The target is a single-stranded DNA-binding protein from Actinomycetes, possibly just one domain of it. The binder is an antibody Fv.

Target sequence: MPTEALEREPGTSGQDDRLRSRNEVVLVGRVSSEPETRELPSGDLLVSWRVVVDRPPPRRLPEGRKPPTIDTVDCVAWSAGVRRTARGLSVGDVVAVEGALRRRFWRGGTGMQSRTEVEVESMRRLRRAAAG

Starting binder: VH: DVQLQESGPSLVKPSQTLSLTCSVTGDSITSRRWSWIRKFPGNRLEYMGYVDFDGDPSYNPSLKSRISITRDTSKNQYYLDLNSVTTEDTATYYCANLLLTYWGQGTLVTVSA VL: DIVLTQSPATLSVTPGNSVSLSCRASQSVLMWFHWYQQKSHESPRLLIKFRSMRASGIPSRFSGSGSGTDFTLSINSVETEDFGMYFCQQSFTDNWTFGGGTKLEIK

Co-folded model of the target and the binder:
Amino acid sequence: MPTEALEREPGTSGQDDRLRSRNEVVLVGRVSSEPETRELPSGDLLVSWRVVVDRPPPRRLPEGRKPPTIDTVDCVAWSAGVRRTARGLSVGDVVAVEGALRRRFWRGGTGMQSRTEVEVESMRRLRRAAAG
Amino acid sequence: DVQLQESGPSLVKPSQTLSLTCSVTGDSITSRRWSWIRKFPGNRLEYMGYVDFDGDPSYNPSLKSRISITRDTSKNQYYLDLNSVTTEDTATYYCANLLLTYWGQGTLVTVSA
Amino acid sequence: DIVLTQSPATLSVTPGNSVSLSCRASQSVLMWFHWYQQKSHESPRLLIKFRSMRASGIPSRFSGSGSGTDFTLSINSVETEDFGMYFCQQSFTDNWTFGGGTKLEIK
């Protein structure tokens, strides 16, 4: 069988040698920022917000500095359905979120910068914050 | 803690309207979505509908012509009305929240002449 | 409507052994999938929410797994209090549907 130019060996599919990729995030937490709608120069819309997720308590209290008790997760929505749900959120609402981690890079004043966000595929408000 | 309690008649005649009340304590009725679920003889569970945060209902399409779910925020209660019942509506009726985390004790309603 | 098909309909087990219950959805329900237990003369009890999160107060011998359309409830070392009905449920659409149930009974 003739050998292909690059690896000189492919005569069958090489798909069997690759790991299957998986990128899934499921979280339940409370909204910690007002949702922000942006329109990009392309005309595409996105909505961004933050969700606070509690950490489990440590098995043993460490000496010195206390460990963090929460994580703050940056969320972004591109689809019309999720954007609509996100625009209706208020600080303190409890939400369930499913999506994927995405890392965005840009050049800042001190060099290359990055931000990790959850790109939300589905979301639902579970509990509305008290009106007060 | 959130608690739910169904109340209403246990016997309803065919062609009449089945009316149930769910009393909610431990949370405001406007803070969650609240549902009605029923369990038939033979252990089949059926979602009937819910009322949302703003009082707007959503119904199981199979029931939508004869079901109404409403609420009264001043009493912290929500209601089920099921019109034109038949013996096939005999079931245990539950009220429950979104996620079905909190359930009432259930009330058996028998539809019989 | 999204149809949930549970199998087996009945599962006989000796206490101390482990079991797995299956539920298959007719289309993907993402994370909006839950498991319930109902014993005779009791209200349903939430066991697992969002595919794999144990509800408050649920023993660690219960676990949920799966994604998309295929879901499994596992019970390690079944105890006598575990016998009863088990239901899967999807809340992906506004028309929530339940599986037909699996009866877990003593062998």

The site comprises strand residues V26, V28, A96 to E98 and S122 to R127, plus loop residues E24 and R128 to A130. Binder positions carry H: for heavy or L: for light, numbered sequentially along each chain; unprefixed residues are the target's. All structures and binding outcomes here are computed, and none has been measured.

Trial 1 changes R to E at position H:32 and W to F at position L:32. The arginine lies against the like-charged R127; the tryptophan covers A96 and S122 to R124, hydrogen-bonding to S122. Predicted affinity trails that of the parent sequence, the best design so far. The glutamate only grazes L126 and R127, while phenylalanine keeps S122 and R124 but cannot donate the hydrogen bond. Either mutation could be responsible.

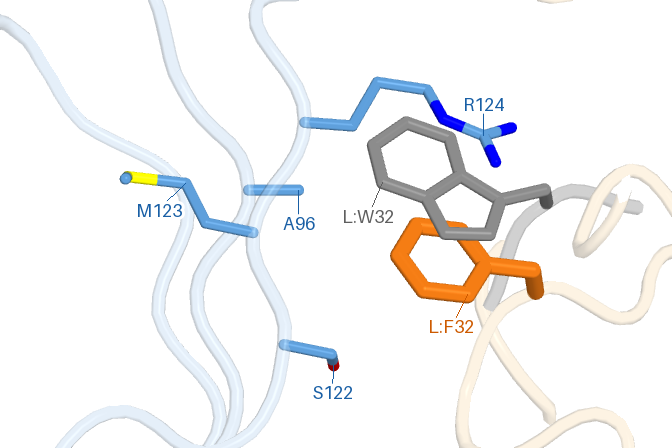
W to F at L:32 beside A96 and S122 to R124, with the old side chain gray, the new orange and target residues blue. Each close-up shows one of several predicted models, with close polar atoms joined by dashes; the text follows the consensus of the predictions, so the two can differ.

Trial 2 changes F to L at both H:53, which rests on R125, R127 and R128, and L:50, which covers V28, A96 and L126. Predicted binding is far weaker than the parent's. No reliable pose emerges; one or both sites may need a broad ring.

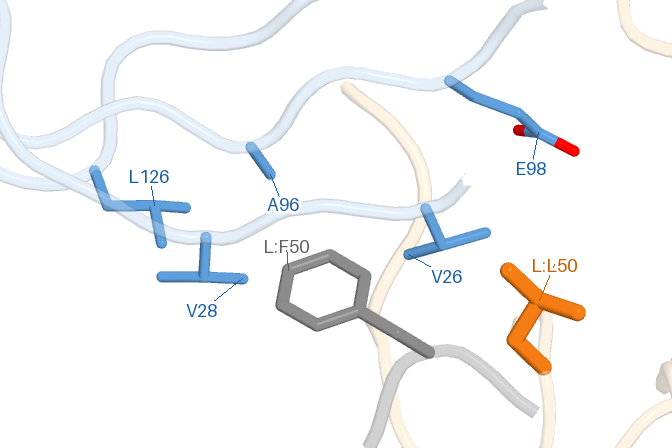
F to L at L:50, near V28, A96 and L126.

Trial 3 changes R to K at position H:32, next to R127. The prediction places it far below the parent. Lysine keeps the charge, and without a trustworthy pose the drop is unexplained.

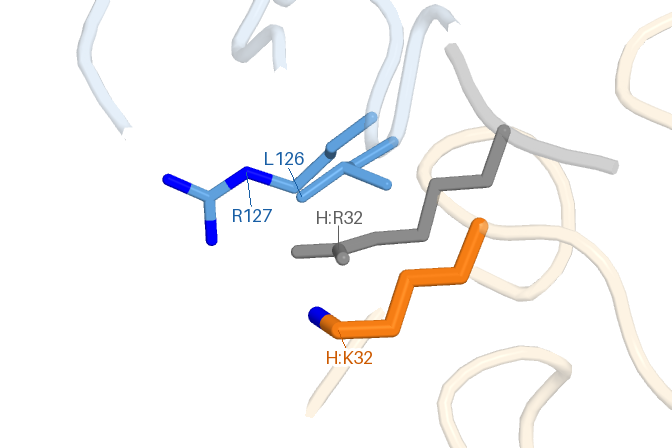
R to K at H:32, near L126 and R127.

Trial 4 isolates W to F at position L:32, the contact with A96 and S122 to R124. Computed affinity falls far short of the parent's, with no dependable pose. Tryptophan's larger surface, its hydrogen bond, or both probably matter.

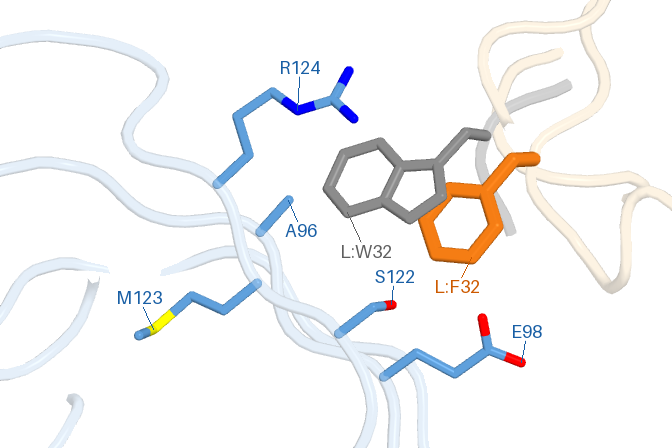
W to F at L:32, overlaid on the parent's pose near A96 and S122 to R124.

Trial 5 changes D to V at H:27, R to D at H:32 and L to M at H:99. The first two meet R127, the aspartate through a salt bridge; the leucine brushes L126. Modelled binding is weaker than the parent's. Methionine settles against L126, but the other two scarcely reach R127, so the lost bridge may outweigh the added packing.

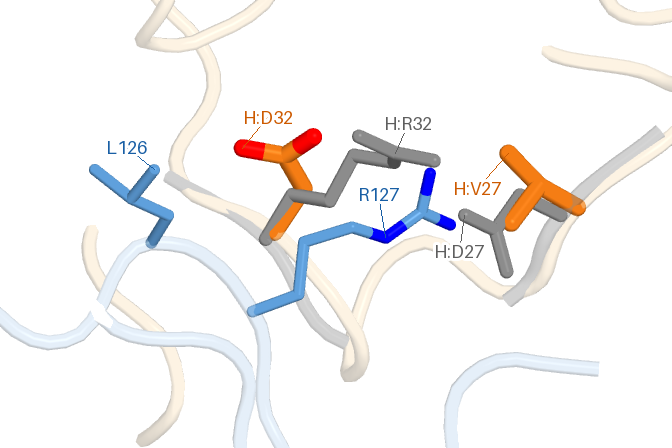
R to D at H:32 and D to V at H:27 near L126 and R127, with the parent overlaid on the new pose.

Trial 6 changes D to E at H:27, the bridge to R127, and M to L at L:53, which lies on V26 and V28. The prediction puts it below the parent. Both replacements make only glancing contact, suggesting that similar chemistry does not ensure a similar fit.

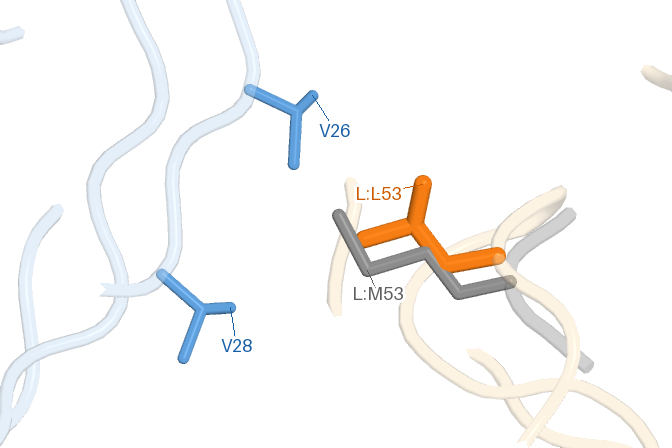
M to L at L:53, near V26 and V28.

Trial 7 changes S to Y at position H:31, whose backbone hydrogen-bonds to that of R128. Expected affinity roughly equals the parent's, so serine stays. Tyrosine keeps that bond, packs against R127 and A130, and hydrogen-bonds to the A131 backbone. Why these additions bring no gain is unclear.

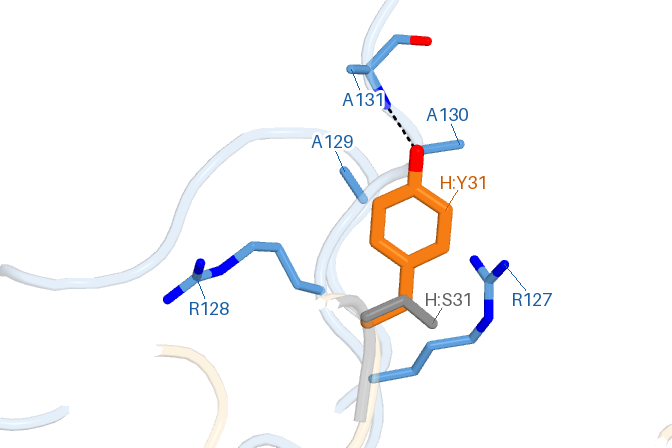
S to Y at H:31, beside R127 to A131.

Trial 8 changes S to L at the same backbone contact, H:31. Predicted binding is stronger, and this becomes the parent sequence. Leucine preserves the bond and nestles against R127, R128 and A130. Arginine has a hydrocarbon stem, which plausibly suits a medium-sized nonpolar partner.

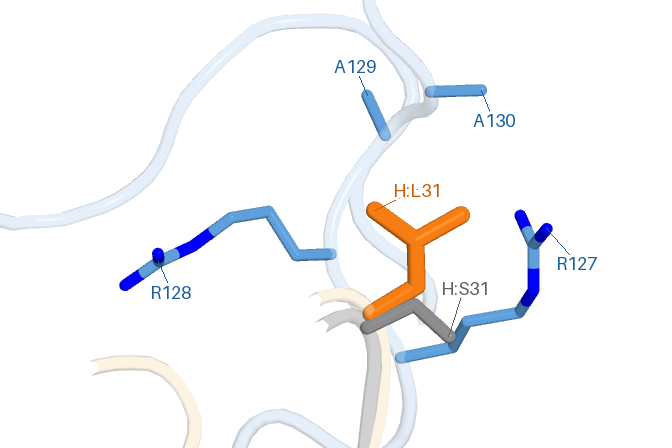
S to L at H:31, beside R127 to A130.

Trial 9 changes L to I at H:99, L to G at L:30 and M to I at L:31. The leucines contact L126 and E121 respectively; the methionine covers V26 and A96 to E98, with a backbone hydrogen bond to E98. The prediction places it above the parent, and all three carry forward. H:I99 retains L126, L:G30 skims E98, and L:I31 keeps only packing with V26 and E98. Elsewhere, L:S91 gains a hydrogen bond to R124, H:R33 moves away from that like charge, and L:R51 loses its bridge to E98. Better seating around R124 may help, but no single mutation can be credited.

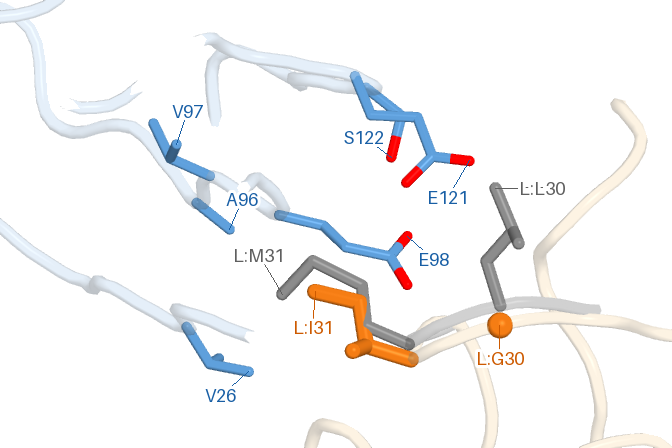
M to I at L:31 and L to G at L:30, near V26, A96 to E98, E121 and S122.

Trial 10 changes R to E at H:32, still beside R127, and L to G at H:98, which touches R124. Computed affinity exceeds the parent's, and both are kept. Glutamate forms a salt bridge with R127; glycine makes no lasting contact, and H:R33 now packs against R124 despite their like charges. Turning repulsion into attraction probably helps, but this glutamate made no bridge in trial 1, so its surroundings seem to matter.

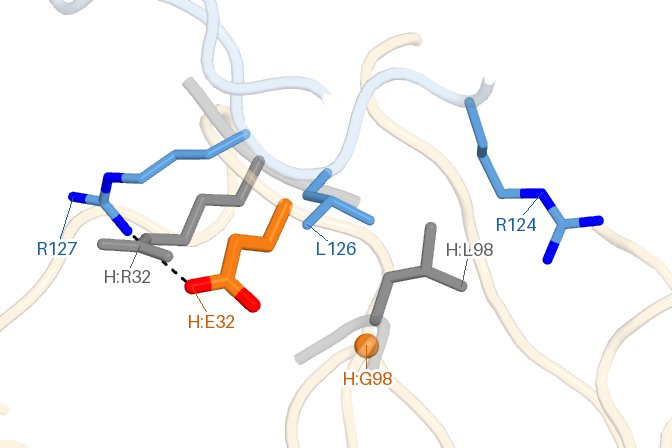
R to E at H:32 and L to G at H:98, near R124, L126 and R127.

Trial 11 changes D to E at H:27, R to G at H:33 and F to Y at L:92. The aspartate bridges R127, the arginine lies on R124 and hydrogen-bonds to the R125 backbone, and the phenylalanine's backbone bonds to R124. Modelled binding is much weaker than the parent's. Glutamate and tyrosine preserve their contacts, but glycine loses its hold and L:S91 drops a hydrogen bond to R124. Removing arginine is the likeliest cause.

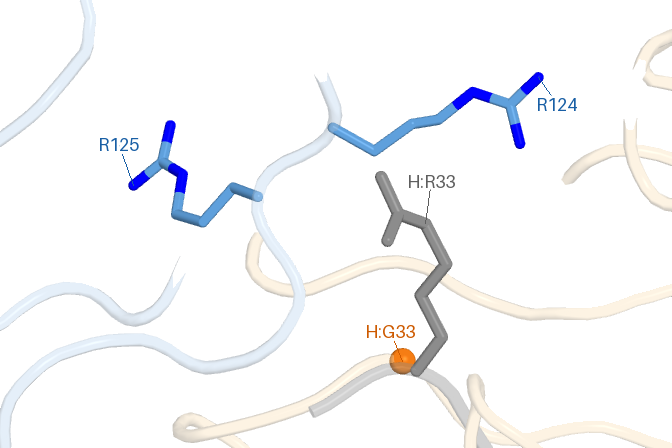
R to G at H:33, near R124 and R125.

Trial 12 changes S to G at L:28, which has no steady contact, and W to P at L:32, over A96 and S122 to R124. The prediction puts it far below the parent. Glycine stays clear, proline merely brushes E98, and H:E32 stops packing against R127. As in trial 4, losing tryptophan appears costly.

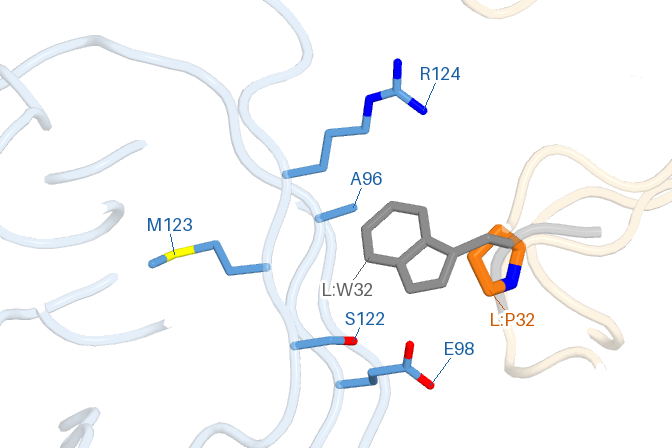
W to P at L:32, near A96, E98 and S122 to R124.

Trial 13 changes D to E at H:27 and R to T at L:51, which form salt bridges with R127 and E24 respectively. Expected affinity trails the parent's. Glutamate keeps its bridge while threonine loses contact, pointing to the E24 pairing, though the longer acid may contribute.

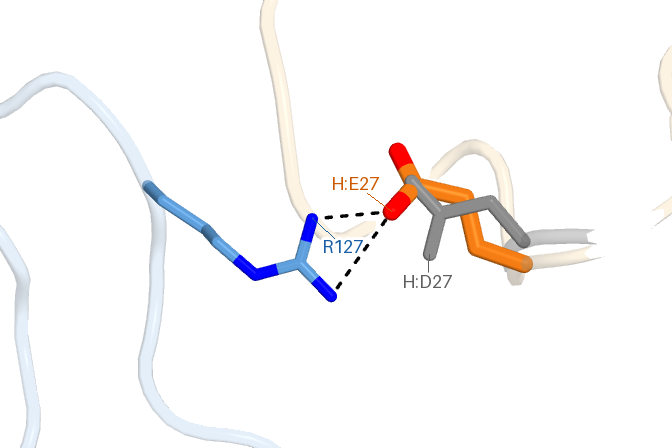
D to E at H:27, near R127.

Trial 14 changes L to M at H:31, against R127, R128 and A130, and S to D at L:91, which hydrogen-bonds to R124. Predicted binding is about on par with the parent's, and neither is kept. Methionine loses the R128 packing, aspartate forms a salt bridge with R124, and H:R33 eases away from that charge. These effects may cancel.

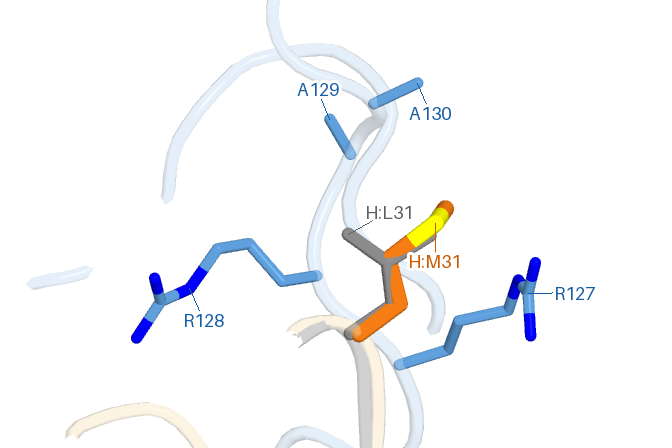
L to M at H:31, beside R127 to A130.

Trial 15 changes L to E at H:31, F to V at L:50 and R to W at L:51. The old residues contact R127, R128 and A130; V28, A96 and L126; and E24, respectively. The prediction ranks it far below the parent. With no credible pose and three contact residues replaced, the cause cannot be assigned.

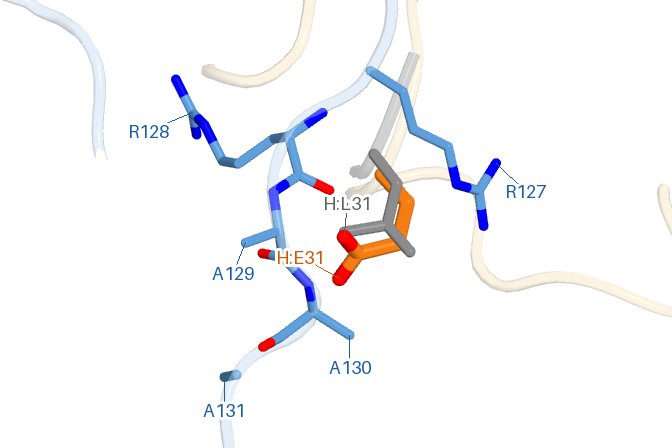
L to E at H:31, overlaid on the parent's pose near R127 to A131.

Trial 16 changes T to S at H:30, F to V at H:53 and I to T at L:31. The threonine grazes R128, the phenylalanine spans R125 to R128, and the isoleucine meets V26 and E98. Computed affinity lies far behind the parent's. Serine changes little and L:T31 adds a backbone hydrogen bond to E98, but valine reaches only R128, while H:E32 and H:R33 also lose contacts. The ring may brace this whole region.

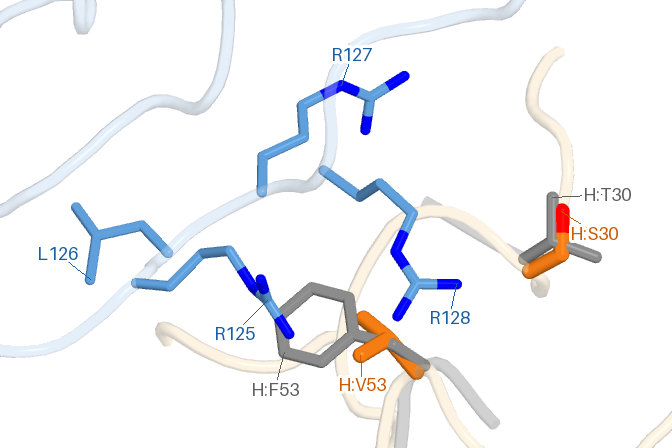
F to V at H:53 and T to S at H:30, beside R125 to R128.

Trial 17 changes F to S at H:53, along R125 to R128, and F to D at L:50, over V28, A96 and L126. Modelled binding is far weaker than the parent's, and no convincing pose appears. Small polar groups presumably cannot replace the rings, though the two effects are not separated.

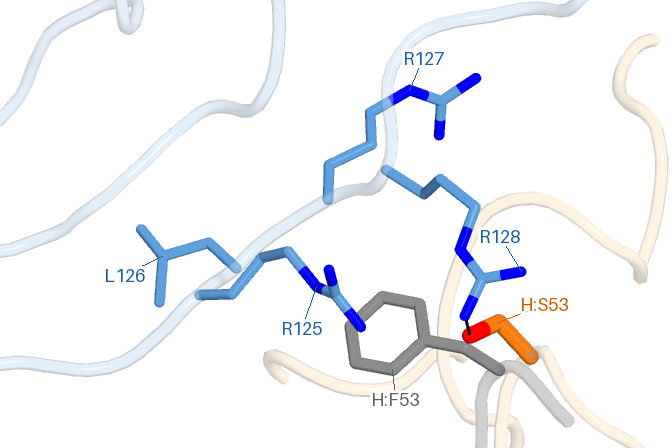
F to S at H:53, beside R125 to R128.

The best design comes from trial 10, with a confidently modelled interface and much stronger predicted binding than the start. Its new residues are H:L31, H:E32, H:G98, H:I99, L:G30 and L:I31.

Final binder: VH: DVQLQESGPSLVKPSQTLSLTCSVTGDSITLERWSWIRKFPGNRLEYMGYVDFDGDPSYNPSLKSRISITRDTSKNQYYLDLNSVTTEDTATYYCANGILTYWGQGTLVTVSA VL: DIVLTQSPATLSVTPGNSVSLSCRASQSVGIWFHWYQQKSHESPRLLIKFRSMRASGIPSRFSGSGSGTDFTLSINSVETEDFGMYFCQQSFTDNWTFGGGTKLEIK

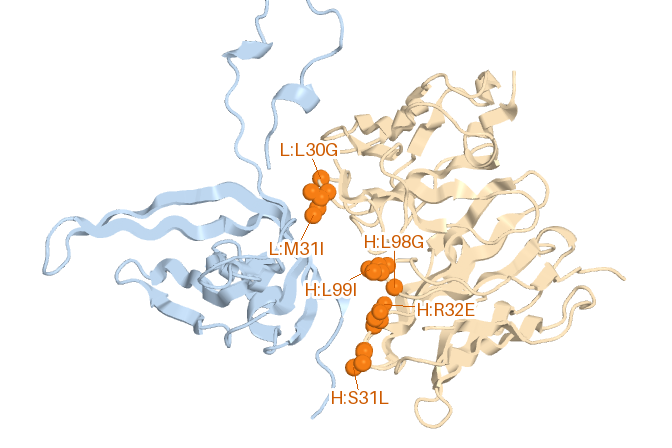
The final complex, with the target pale blue, the binder pale orange and changed side chains as orange spheres.

For this target, the predictions favor large aromatics across the strands: L:W32 over A96 and S122 to R124, L:F50 over V28, A96 and L126, and H:F53 along R125 to R128. They favor acids facing the arginines, with H:D27 and H:E32 at R127 and H:D54 at R128, and a base, L:R51, facing E24. Leucine at H:31 suits the surface around R128 and A130, with nonpolar H:I99, L:I31 and L:M53 covering L126, V26 and V28. Only L:W32 and H:L31 among these have support from single mutations.

The predictions argue against shrinking the aromatics, placing lysine at H:32, or removing H:R33 merely because its charge matches that of R124. Conservative swaps can be costly here, and extra contacts alone do not ensure a gain.